Interviewer: The target is a winged helix-turn-helix transcriptional regulator from Spartinivicinus, possibly one domain of it: MHKEDLGMSLVQFAALLTIAREEGQGITEVKDRLGLPKATGTRTITALTERAGPGKEGYGLVDVRFDPMDARRKGLYLNEAGKEFVAKYVNMI

The starting design is a 91-residue minibinder: SEEEEELADELEEKIETMGGKIEKEISKIPNKKGRKIFRKFLRRGIRYLKRKIKRIRRGKNKNLKPLQAFAGAFLSNLLDLLQLKARRLNQ

Where do they meet?

Designer: The binder's second and third helices lie against a largely hydrophobic target surface that includes L10, F13, A14, L17 and Y89, with polar T18 and R21 alongside. All structures and binding effects here are predicted rather than measured.

Interviewer: What does K85A do in the first round?

Designer: It is predicted to strengthen binding. The lysine, in the binder's third helix, rests against target I93, whereas alanine meets target V90. A small side chain may let the helix sit closer. K85A enters the working design.

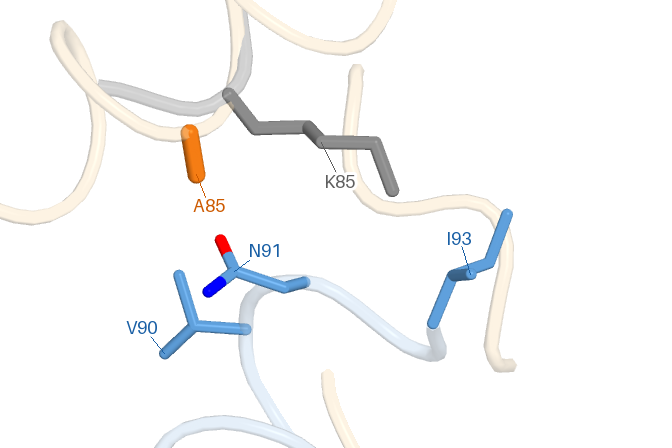
K85A near target V90, N91 and I93, with the old side chain gray, the new one orange and target residues blue. Here and below, any dashes link polar atoms that lie close in one sampled model; the text follows the consensus of the predictions, so the two can differ.

Interviewer: And F41Q/L82V?

Designer: Predicted affinity rises, and both swaps stay. In the second helix, phenylalanine 41 touches target M8, L10 and F13; glutamine keeps only F13. Binder R44 now hydrogen-bonds to the target's M8 backbone and lies against L10, while binder Y48 reaches target V11. Valine 82 gives up leucine's faint contact with target V90. Removing the ring may make room for R44, but neither swap is tested alone.

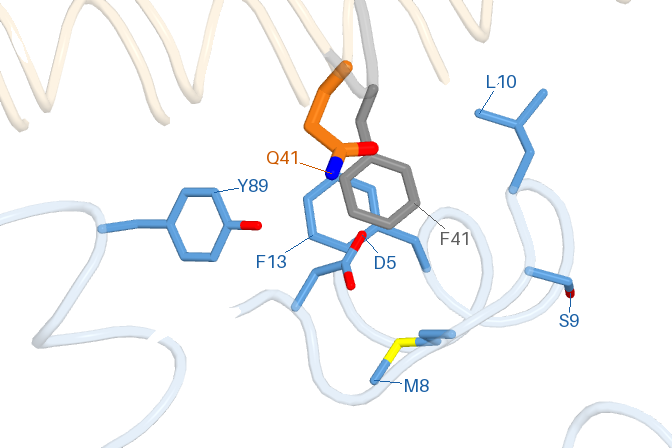
F41Q beside target M8, L10, F13 and Y89.

Interviewer: What about G45V/A73Q?

Designer: The pair is expected to reduce affinity and is dropped. Valine 45 presses on target L10, and glutamine 73 on target T18, R33 and L34, all previously just brushed. However, binder Y48 loses target V11 and binder F70 loses target L10. The added bulk may displace those aromatic neighbors.

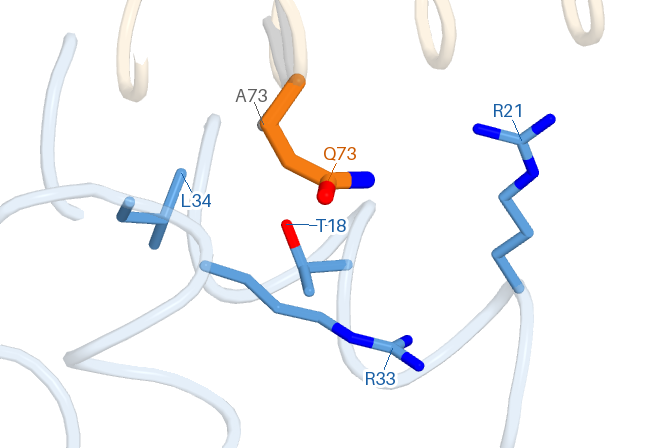
A73Q with target T18, R21, R33 and L34.

Interviewer: How does R44Q fare?

Designer: It is predicted to weaken binding sharply, so arginine stays. Glutamine lacks the hydrogen bond to the target's M8 backbone and only grazes L10. Binder Y48 also loses target V11, and binder F74 loses target F13 and A14. Arginine's long stem and polar tip seem to serve both packing and bonding.

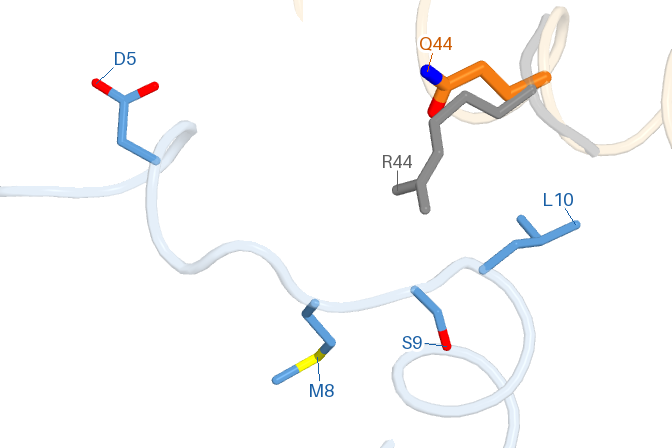
R44Q near target M8, S9 and L10.

Interviewer: And R44N?

Designer: This is also a poorer predicted binder than the working design, though by less. Asparagine likewise misses the target's M8 backbone and hardly reaches L10, but the aromatic contacts survive, perhaps explaining the smaller penalty. Both amides appear too short to replace arginine.

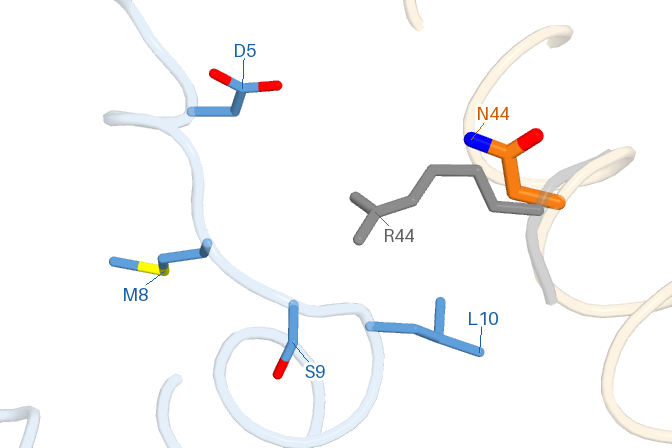
R44N alongside target M8, S9 and L10.

Interviewer: What happens with L81Y/A85I?

Designer: Predicted affinity falls steeply, and neither swap is kept. Leucine 81 touches target Y89; tyrosine adds target L17 and V86, with a hydrogen bond to the V86 backbone. Yet isoleucine 85 only skims target V90, binder L84 loses that residue, and binder Y48 loses target V11. Together, the larger side chains may crowd this end of the helix.

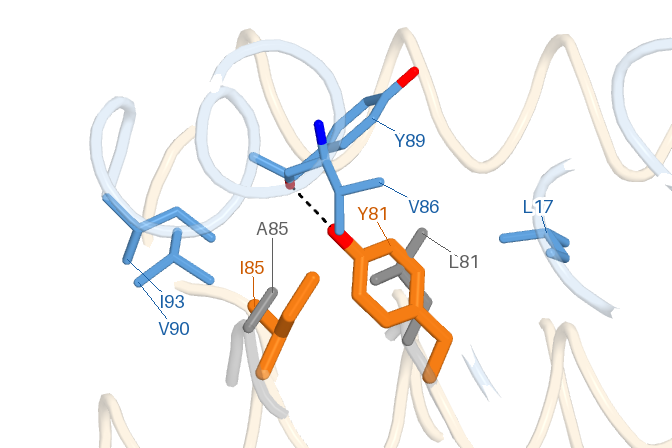
L81Y/A85I among target L17, V86, Y89, V90 and I93.

Interviewer: And A85L by itself?

Designer: It is predicted to diminish binding greatly, so alanine remains. Leucine still meets target V90, but binder Y48, on the neighboring helix, loses target V11. The local contacts don't explain so large an effect. Alongside the lysine and isoleucine results, it suggests that position 85 has little room.

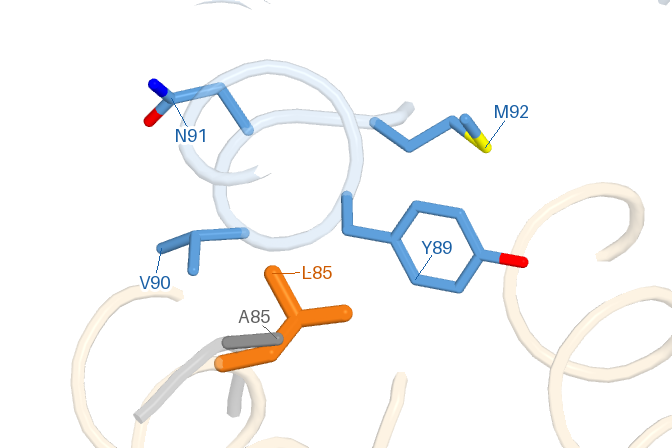
A85L next to target Y89, V90, N91 and M92.

Interviewer: What does N77P/L89H bring?

Designer: A poorer predicted binder, which is set aside. Proline 77 touches target L17 and R21 but lacks asparagine's hydrogen bonds to T18 and R21, and proline tends to disrupt helices. Binder position 89 shifts from target M92 to I93, while binder R88 loses target V90 and binder Y48 loses V11. Either swap could contribute.

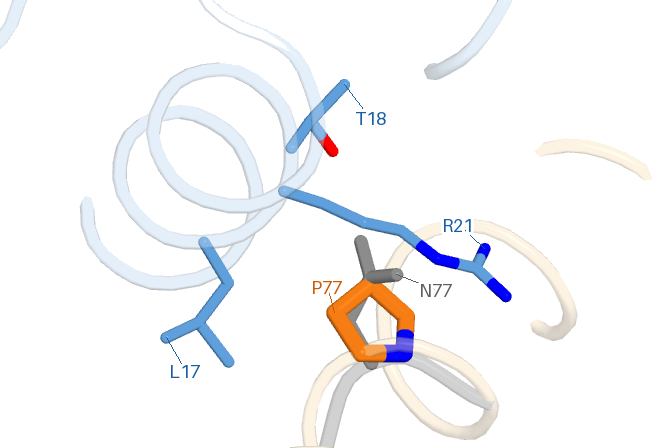
N77P facing target L17, T18 and R21.

Interviewer: How about N31S/F70Q?

Designer: It is expected to reduce affinity severely and is discarded. No reliable bound arrangement emerges, so the new contacts are unknown. In the working design, loop residue N31 touches target M92 and I93, and binder F70 covers target L10, V11, A14 and L34. Glutamine probably suits that hydrophobic patch poorly, although N31S may share responsibility.

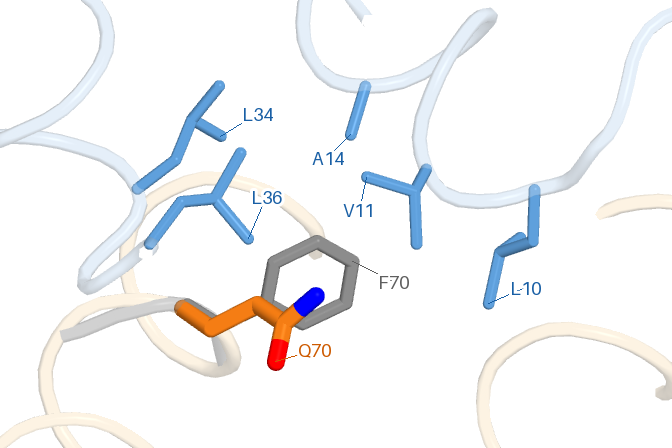
F70Q, overlaid on the earlier design's pose, with target L10, V11, A14 and L34.

Interviewer: And L81A/L89H?

Designer: This pair is predicted to weaken binding markedly, so neither carries forward. Alanine 81 loses leucine's contact with target Y89. Histidine 89 trades target M92 for I93, hydrogen-bonding to its backbone, but binder Y48, F74 and A85 lose target V11, F13 and V90, respectively. One new bond apparently cannot offset the lost packing.

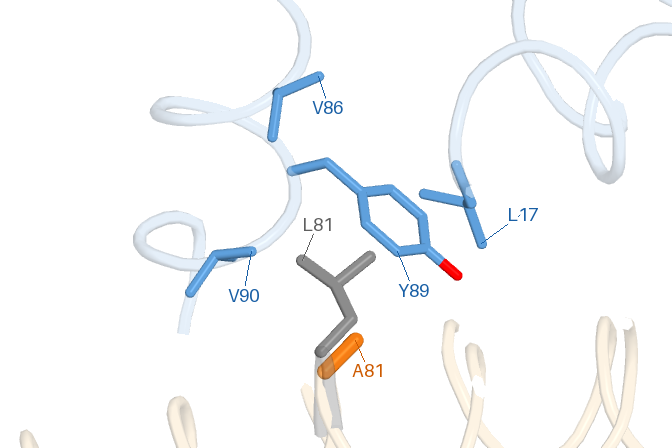
L81A near target L17, V86, Y89 and V90.

Interviewer: What follows from P66H?

Designer: Predicted affinity falls, and proline stays. Both residues touch target G35 from early in the third helix. Binder F70 gains a backbone hydrogen bond with target L34, but binder F74 loses target F13. The helix may shift at the expense of its hydrophobic fit.

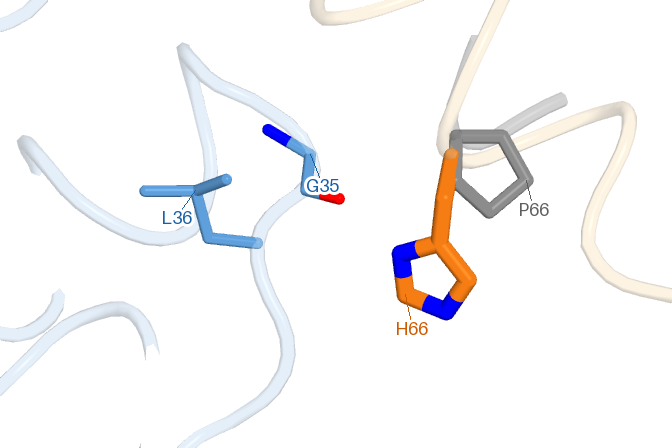
P66H beside target G35 and L36.

Interviewer: And K40I?

Designer: Predicted binding is essentially unchanged, and lysine is retained. It has no lasting target contact, and isoleucine merely brushes target E4. This second-helix position seems peripheral.

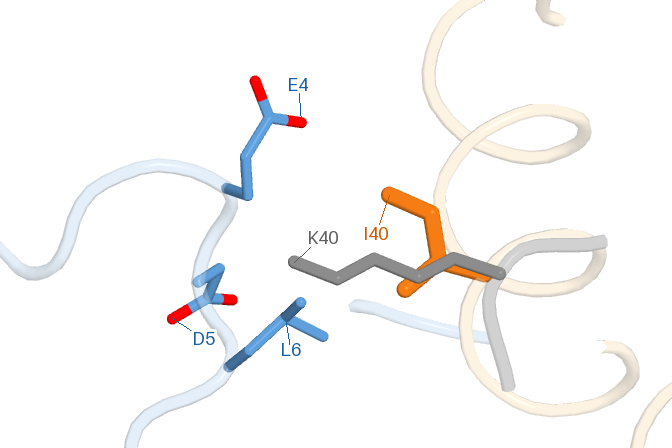
K40I with target E4, D5 and L6.

Interviewer: What does N77D/L89N do?

Designer: It is predicted to boost binding, and both swaps join the working design. Aspartate 77 preserves the contact with target L17 and the hydrogen bond to T18, and forms salt bridges with target R21 and R33. Asparagine 89 exchanges leucine's packing against target M92 for a hydrogen bond to the V90 backbone. Binder A73 gains target R33, while binder P66 loses G35. A negative charge between two arginines makes chemical sense, but its share of the gain isn't isolated.

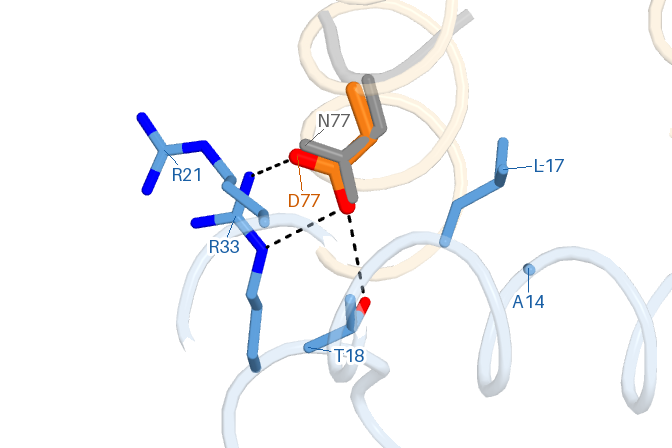
N77D among target L17, T18, R21 and R33.

Interviewer: What about I37F/A69K?

Designer: Expected affinity stays about level, so neither is adopted. Phenylalanine 37 keeps target Y89 and trades M92 for F13, while binder L81 loses target Y89. Lysine 69 reaches further than alanine, touching target G35 and hydrogen-bonding to the D32 backbone. Gains and losses may cancel.

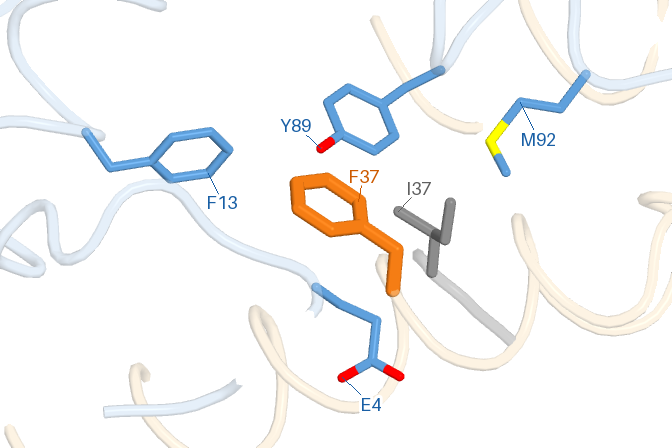
I37F near target F13, Y89 and M92.

Interviewer: And N31S/Q41F?

Designer: It is a much poorer predicted binder and is dropped. Serine 31 touches target I93 but loses asparagine's packing and backbone hydrogen bond at M92. Phenylalanine 41 meets target F13, as glutamine does, yet binder R44 loses target M8 and L10, and binder F74 loses F13. That fits the idea that the ring obstructs R44, though N31S also appears in the round with F70Q and could matter in both.

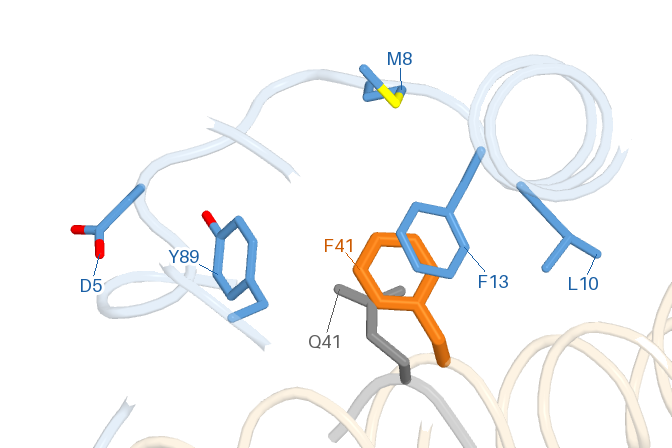
Q41F beside target M8, L10, F13 and Y89.

Interviewer: How does I37F fare alone?

Designer: Predicted affinity hardly moves, so isoleucine stays. The ring again exchanges target M92 for F13, and binder L81 again loses target Y89, while binder P66 regains target G35. The larger residue seems simply to redistribute the packing.

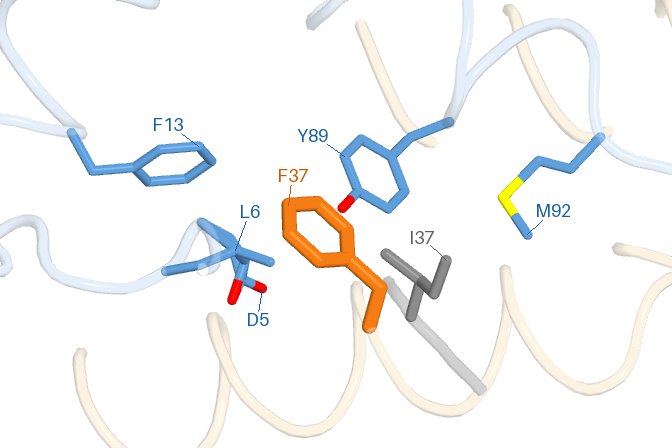
I37F with target L6, F13, Y89 and M92.

Interviewer: Which design comes out best overall?

Designer: The one carrying F41Q/N77D/L82V/K85A/L89N, a far better predicted binder than the start, with a confidently modelled interface.

Its sequence is: SEEEEELADELEEKIETMGGKIEKEISKIPNKKGRKIFRKQLRRGIRYLKRKIKRIRRGKNKNLKPLQAFAGAFLSDLLDLVQLAARRNNQ

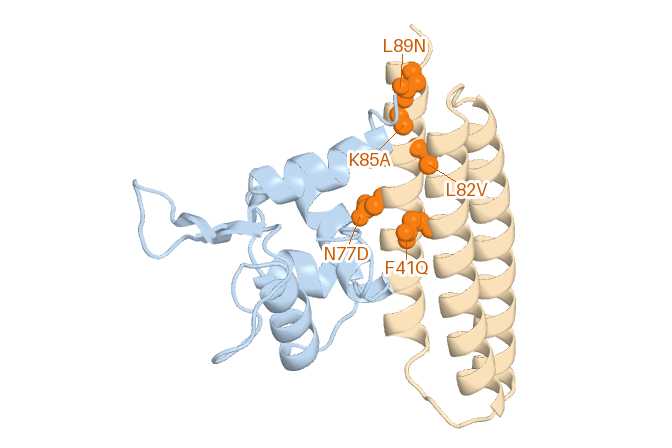
The final complex, with the target pale blue, the binder pale orange and side chains that differ from the start as orange spheres.

Interviewer: What does this target want from a binder?

Designer: The predictions favor aromatic residues at binder positions 48, 70 and 74, covering target L10, V11, F13 and A14. They favor arginine at 44 to reach the target's M8 backbone, with glutamine nearby at 41. Aspartates at 77 and 80 complement the target's arginine-bearing edge.

Around target Y89 and V90, the preferred binder has leucine at 81 and a small alanine at 85. Asparagines at 31 and 89 bond to the target's backbone near its C-terminus, and position 37 accepts isoleucine or phenylalanine. Several of these preferences rest on paired swaps or on contacts alone.

The clearest things to avoid are a shorter side chain at 44, bulk at 85 and histidine at 66. Paired swaps also caution against enlarging 45 and 73 together, proline at 77, and a polar residue at 70. Extra local contacts tend not to improve predicted binding when they come at the cost of the aromatic packing.